Mutating a minibinder against a dinitrogenase cofactor biosynthesis domain

The target is a dinitrogenase iron-molybdenum cofactor biosynthesis domain-containing protein from Methanomassiliicoccales.

Target sequence: MEADKPRMTLDGYYHWISVNGERYEMDVIIHRDGSVTERFEELSIPYKYGFHIPLSEAELDFLKQEKPKKVIIGCGYKGMMDLTLGAKEFMKSFDYVAKTTQDAIQIINEGKEQDFVAIMHVKC

Starting binder sequence: QSKYMIELAEFFKNNPEKREAFIEFLESMIKRIEKSKMSPKQKEIAINQAKSIIEFLKKYVEEESQ

This is the structural model for those sequences.
């Protein structure tokens, strides 16, 4: 029952994402409590492949503290953000999906699960 | 994770000129985390992880200079 908590409303296109009307022009983490913070991709720079910085396990440790029911990963509007092998291994302990960022936005907007963390890449 | 640290060490063995710039990126990241809207617990976890990586890289440089 979700009588008194509004669903999050996301929108976005290449270079940006909006969460409940607030626009972010960088990758973000939507935390379990609904707060939005910048993704700090610097930890994954050593895994850079061409122009692509993947999502590595070094960025995922905070999930052990938040323990969301679901993790939603927006892999870019063209789906070009890969997960490293270590990230895939780390995520075996979680119920997660990795989709294009537009598909991830759709999943969040449908609101079927409100206990989630999302990591949203806003470039390719 | 030991795999990440192993891969990090190999990367900077092959790209030693990039190590100091990467440490500077992590130090800048720590400052951005401190100013962010993250909770105190979120900040503590992220900052401690970043500091651990910086310490690892500084020790690796010292061993290499021997």
């Amino acid at each position: 029952m979700e009588a008194d908590k509004p669903r999050m409303t996301l929108d976005g296109y290449y270079h940006w994402i909006s969460v409940n009307g607030e626009r972010y022009e960088m990758d973000v983490i939507i935390h379990r409590d609904g707060s939005v913070t910048e993704r700090f991709e610097e930890l994954s720079i050593p895994y850079k492949y061409g122009f692509h910085i993947p999502l590595s396990e070094a960025e995922l440790d905070f999930l052990k503290q938040e323990k969301p029911k679901k993790v939603i990963i927006g892999c870019g509007y063209k789906g070009m953000m890969d997960l490293t092998l270590g990230a895939k291994e780390f995520m075996k302990s979680f119920d997660y999906v990795a989709k294009t960022t537009q598909d991830a936005i759709q999943i969040i907007n449908e609101g079927k699960e409100q206990d989630f963390v999302a990591i949203m890449h806003v470039k390719c | 994770q030991s795999k990440y640290m192993i891969e990090l060490a190999e990367f900077f063995k092959n790209n030693p000129e990039k190590r100091e710039a990467f440490i500077e990126f992590l130090e800048s990241m720590i400052k951005r985390i401190e100013k962010s809207k993250m909770s105190p617990k979120q900040k503590e976890i992220a900052i401690n992880q970043a500091k651990s990586i910086i310490e690892f890289l500084k020790k690796y440089v010292e061993e290499e200079s021997q």

All structures and outcomes here are computed predictions, and none has been confirmed by experiment.

The first design combines the binder mutations L8A, F11N, F22M and K37V, and it comes out behind the start in the prediction. Binder residues L8, F11 and F22 originally surround target P46, with F22 also reaching target I45, while K37 has no regular partner. The mutant cannot be placed reliably. Thinning the hydrophobic cover of the proline is a plausible cause, though no single mutation can be blamed.

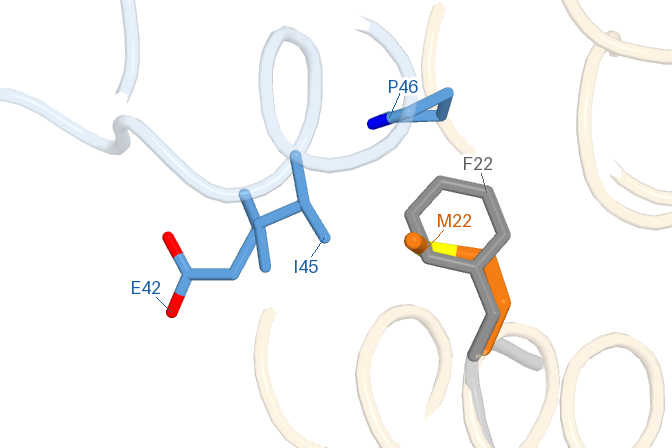
F22M near target E42, I45 and P46, overlaid on the earlier pose, with the old side chain gray, the new one orange and target residues blue. Dashes in these pictures mark polar contacts in a single prediction; the text counts only contacts that most of the models share.

S65A, at the end of the binder's third helix, is predicted to destabilize the complex. The serine has no lasting contact with the target, yet the alanine version has no dependable pose. The contacts do not explain this.

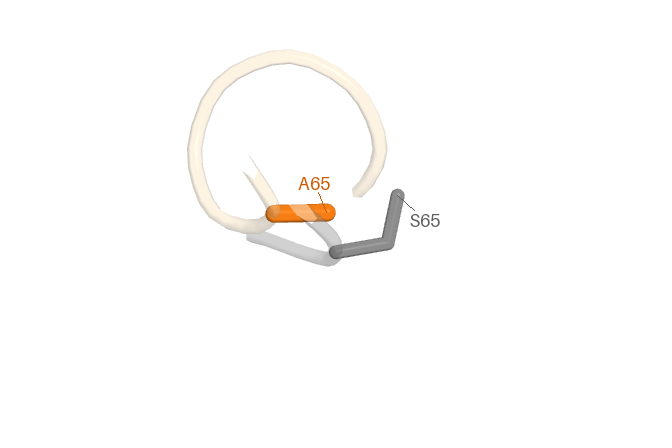
S65A overlaid on the earlier pose, with no target residue close enough to draw.

With F11M, F22M, I33L and Q49S together, the binder comes out behind in the prediction, and its placement is uncertain. The two phenylalanines lie against target P46, binder I33 rests on target F40, and binder Q49 hydrogen-bonds to the backbone of target A58. Flexible methionines may fit less snugly than rings, and serine may be too short for that bond.

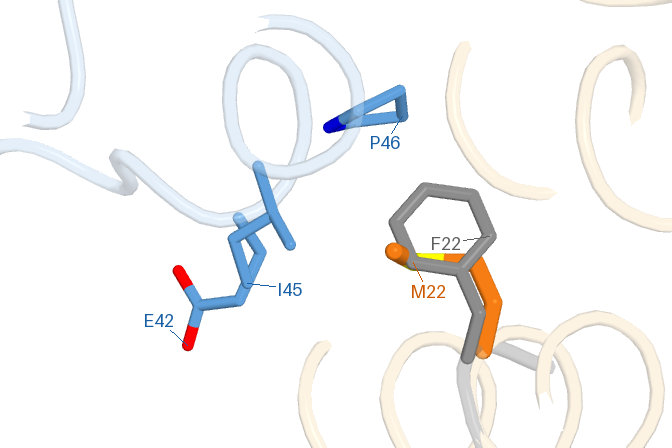
F22M overlaid on the earlier pose, beside target E42, I45 and P46.

Pairing Y4H with Q49V is predicted to destabilize the complex. Binder Y4, in the first helix, hydrogen-bonds to the backbone of target L43 and leans on target Y47 and A58. Histidine has a shorter reach, and a valine side chain cannot replace the hydrogen bond from Q49. Either change could matter, but no trustworthy pose emerges to show which.

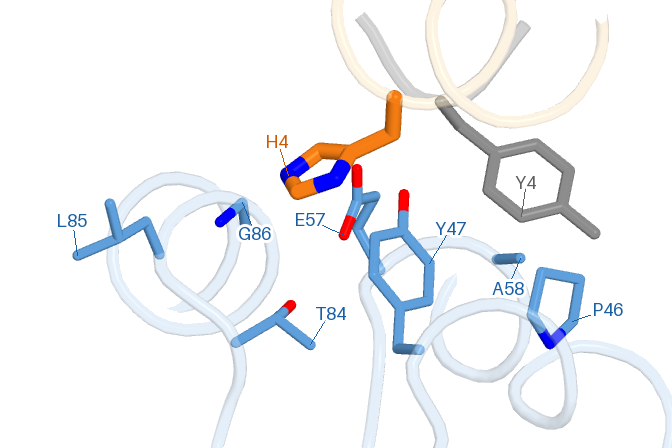
Y4H overlaid on the earlier pose, with nearby target residues including P46, Y47, E57 and A58.

I33F, in the binder's second helix, comes out behind in the prediction. The isoleucine sits against target F40, whereas the phenylalanine version finds no convincing arrangement. Both side chains are hydrophobic, so the trouble may be the size or shape of the ring. The starting binder remains the best design so far.

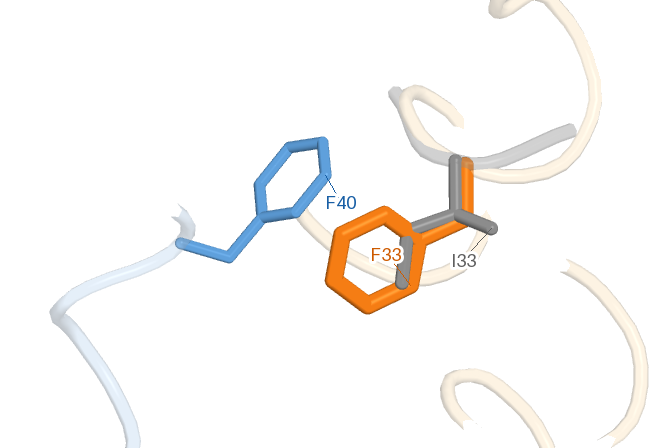
I33F overlaid on the earlier pose, next to target F40.

F11I is predicted to stabilize the complex and is carried forward. Where the phenylalanine touches only target P46, the isoleucine touches both P46 and Y47, and neighboring binder F12 now meets P46 too. A compact, branched side chain seems to let the first helix settle more closely around the proline.

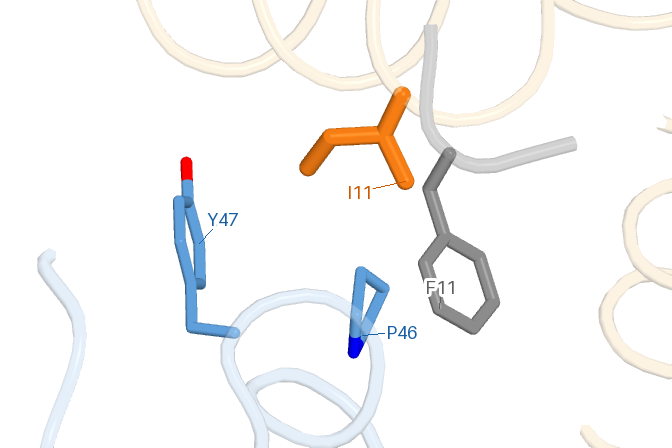
F11I beside target P46 and Y47.

Adding I45R in the binder's third helix brings the design out ahead in the prediction, making it the best design so far. The isoleucine lies against target Q65. Arginine keeps that contact and adds a salt bridge to target D61, so its long, positively charged side chain appears to suit this acidic stretch.

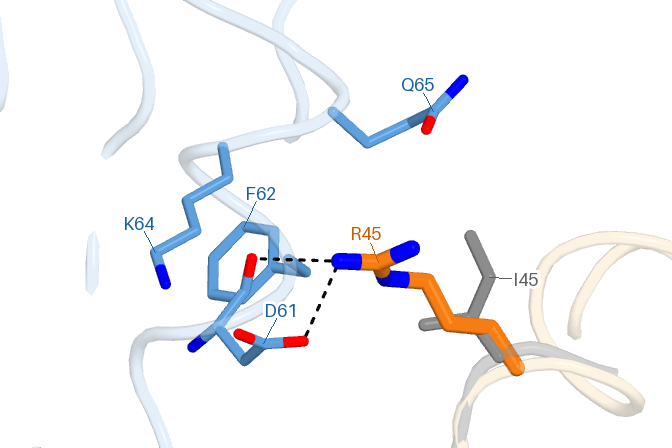
I45R with target D61, F62, K64 and Q65.

N15K and Q42I together are predicted to destabilize the complex greatly. Binder position 15, in a loop, has no consistent target contact as either residue. Binder Q42, in the third helix, hydrogen-bonds to target H31, which the isoleucine only grazes. A polar contact is lost with little packing in return.

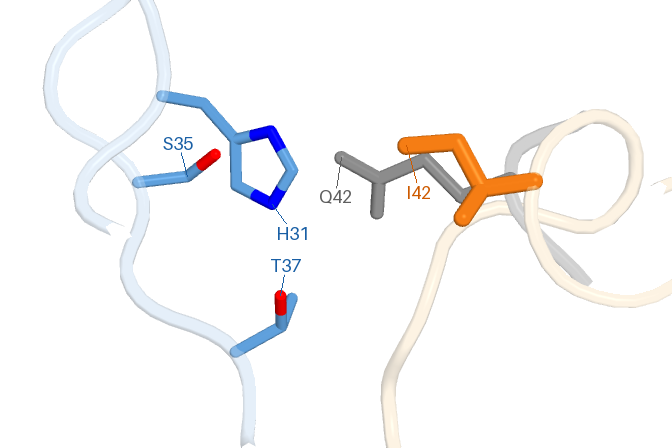
Q42I near target H31, S35 and T37.

Q42I alone also falls far behind in the prediction, this time without a reliable pose. N15K is therefore not needed for the setback. In this version of the binder, the glutamine's hydrogen bond to target H31 may be helping to hold the third helix in place.

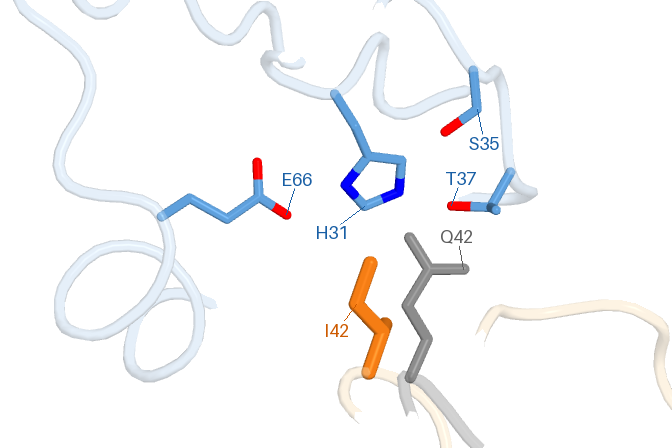
Q42I with target H31, S35, T37 and E66.

L8F, in the binder's first helix, comes out far behind in the prediction. The leucine touches only target P46, while the phenylalanine also reaches target Y47 and A58 and makes a backbone hydrogen bond to Y47. However, the binder shifts. Its Y4 loses the bond to target L43 and the packing against Y47 and A58, meeting target E89 instead. Binder F25 and Q49 gain contacts too, but the displacement apparently costs more than all these additions repay.

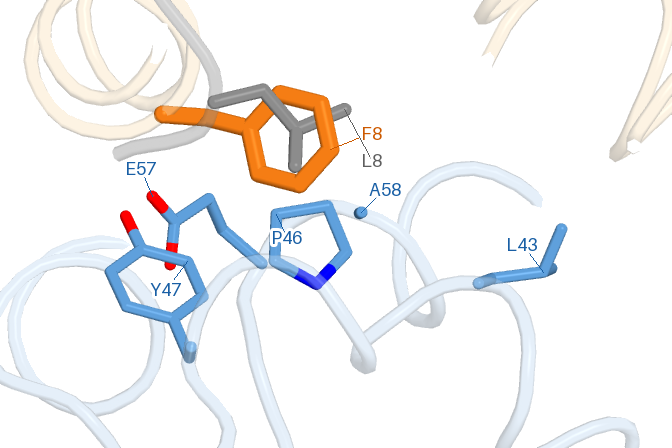
L8F with target L43, P46, Y47, E57 and A58, the old binder overlaid on the new pose.

Combining L8F with Q42I is predicted to destabilize the complex by a wide margin, leaving the binder's position unresolved. The design enlarges the side chain on target P46 and removes the hydrogen bond to target H31. Each mutation does poorly alone in this background, and neither rescues the other.

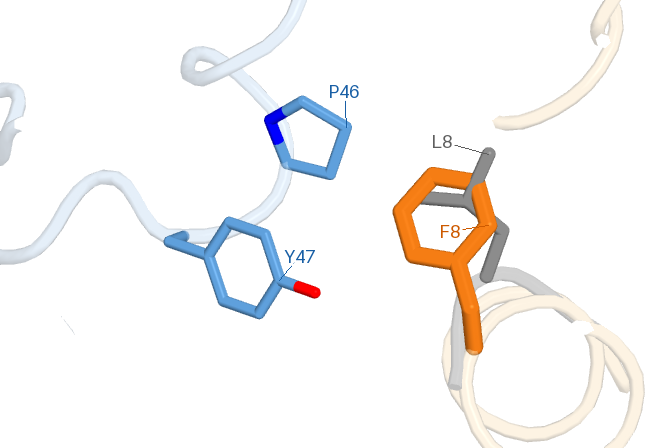
L8F overlaid on the earlier pose, beside target P46 and Y47.

L8F with Y60E comes out far ahead in the prediction, and both mutations enter the best design so far. Binder F8 covers target P46 and Y47, where leucine reached only P46. Binder Y4 gives up target L43 and Y47 and picks up E57, but the overall pose holds. Since L8F alone does badly, Y60E makes the difference in this pairing. Yet binder position 60, in the third helix, has no regular target contact before or after, so its effect is presumably indirect.

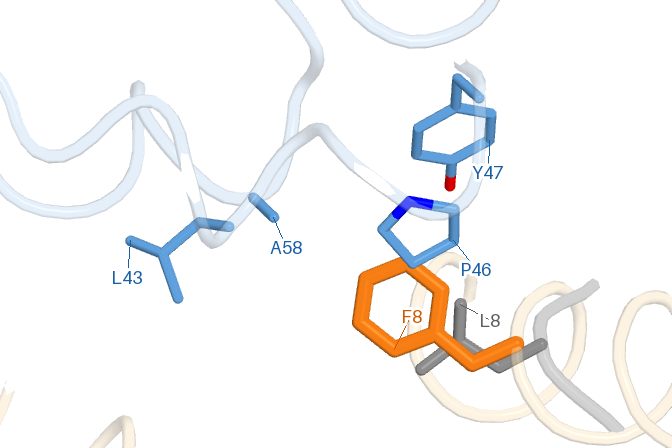
L8F among target L43, P46, Y47 and A58.

F8Y together with F12L is predicted to destabilize the complex severely, and no credible pose remains. Both binder phenylalanines rest on target P46, and F8 also meets Y47. Tyrosine may bring a hydroxyl into a spot with no partner for it, while leucine offers less surface. The two effects cannot be separated.

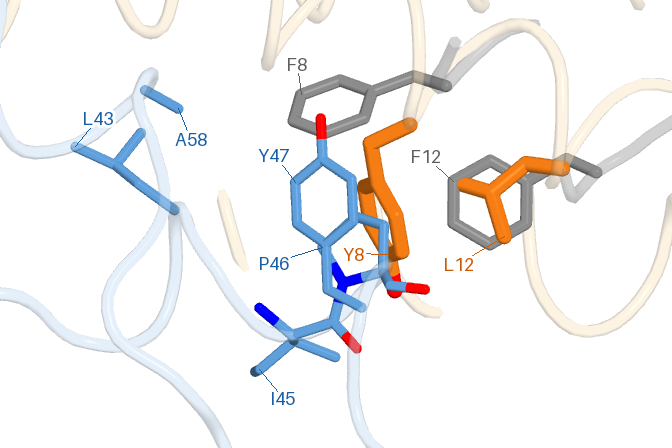
F8Y and F12L overlaid on the earlier pose, near target L43, I45, P46, Y47 and A58.

A design carrying L26D, M29I, R45F and Q49F lands far behind in the prediction and cannot be positioned with confidence. Binder L26 brushes target E42 and L43, and binder M29 spans those two and F40. Binder R45 now just lies against target Q65, while Q49 contacts target L43 and bonds to the A58 backbone. Aspartate could repel E42, isoleucine lacks methionine's reach, and phenylalanine cannot make the glutamine's bond; any of these might contribute.

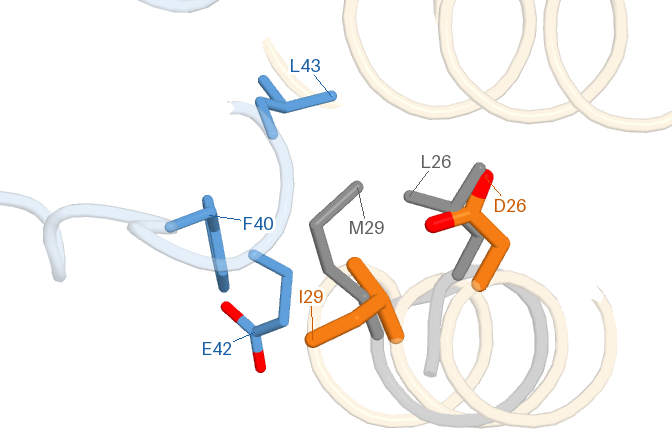
M29I and L26D overlaid on the earlier pose, with target F40, E42 and L43.

The set F25Y, R32K, I33Q and Q42F is predicted to destabilize the complex substantially. Binder R32 forms salt bridges with target E38 and E42 and lies against F40, none of which lysine maintains. Binder Q33 leaves F40 and merely skims target E38. Binder F42 exchanges a hydrogen bond, by now to target S35, for packing against T37, and binder Y25 adds target E42 to its contact with I45. The pose shifts, separating binder M29 from target L43 and binder R45 from Q65. Losing the grip around F40 and its flanking glutamates is a likely part of the cost.

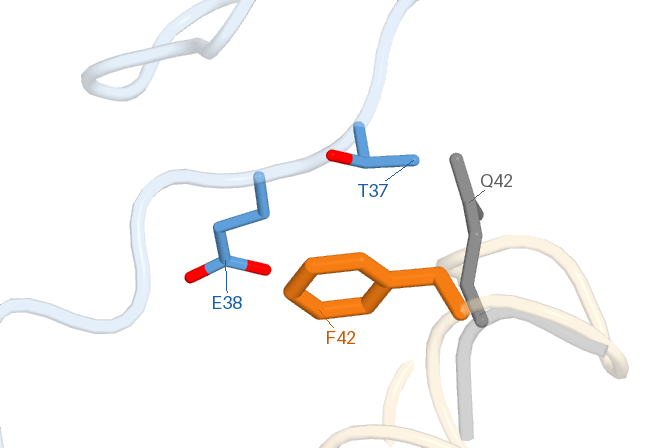
Q42F near target T37 and E38, the old binder overlaid on the new pose.

R45A leaves the prediction essentially unchanged and is not kept. Alanine loses the arginine's contact with target Q65 and makes no other. The earlier salt bridge to target D61 is already absent from the best design so far, which may be why the arginine is dispensable here.

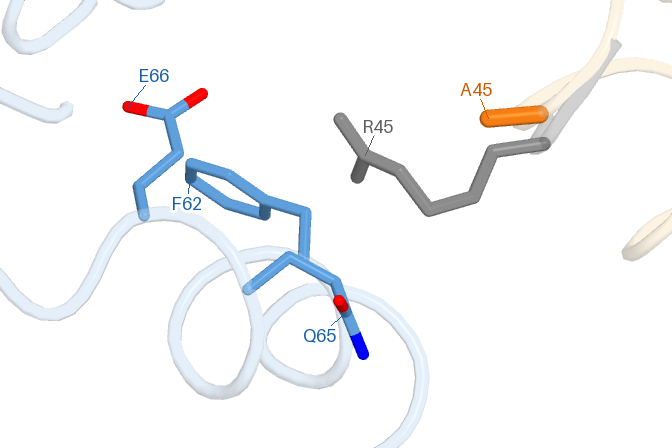
R45A with target F62, Q65 and E66.

Q1P, F25A, Q42I and E63K together come out ahead in the prediction, and all four are kept. Binder positions 1 and 63 make no lasting target contact in either form. Binder A25 only brushes target E42 and I45, where phenylalanine lay against I45. Binder I42 gives up the bond to target S35 and now sits properly against H31. Elsewhere, binder Y4 gains target D61, L26 gains E42 and R45 gains E66, while R32 leaves F40. A smaller residue at 25 may allow a closer fit, but no mutation can be credited alone. Q42I, costly earlier, is evidently acceptable in this setting.

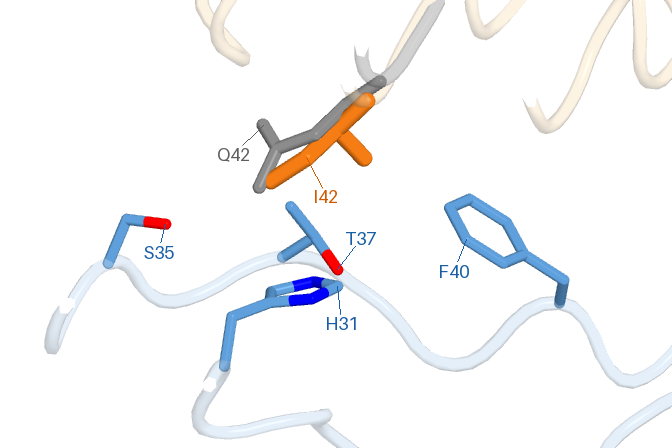
Q42I with target H31, S35, T37 and F40.

This design is the best overall and comes out far ahead of the start, with a confidently predicted interface. It carries Q1P, L8F, F11I, F25A, Q42I, I45R, Y60E and E63K.

Final binder sequence: PSKYMIEFAEIFKNNPEKREAFIEALESMIKRIEKSKMSPKIKERAINQAKSIIEFLKKEVEKESQ

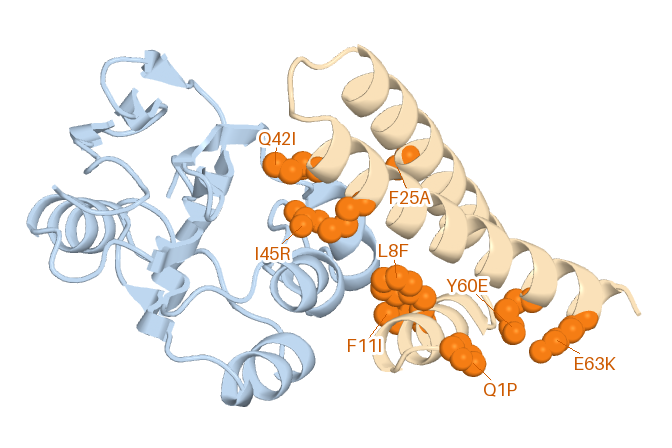
The whole final complex, with the target pale blue, the binder pale orange and side chains that differ from the start as orange spheres.

The predictions favor a hydrophobic cradle around target P46, built from binder F8, I11, F12 and F22. Isoleucine does better than phenylalanine at 11, while phenylalanine at 8 pays off only with Y60E present. At the rim, binder E7 hydrogen-bonds to target Y47, and binder Y4 lies along target E57, A58 and D61.

Around target F40, the favored design places nonpolar side chains of modest bulk: binder M29, I33, M38 and A46. Binder R32 pairs with target E38 and E42, and binder Q49 supplies a hydrogen bond to the target A58 backbone. The edges are more adaptable. Binder R45 ends up salt-bridged to target E66 but is not always needed, and binder position 42 can hydrogen-bond as glutamine or pack as isoleucine, depending on the rest of the sequence.

The predictions argue against an aromatic ring at binder position 33. More tentatively, since these changes come in groups, they disfavor polar residues in the proline cradle, an acid near target E42, and replacing binder R32 or Q49. They also warn against accepting extra contacts that displace the binder, or assuming that positions away from the interface are free to change.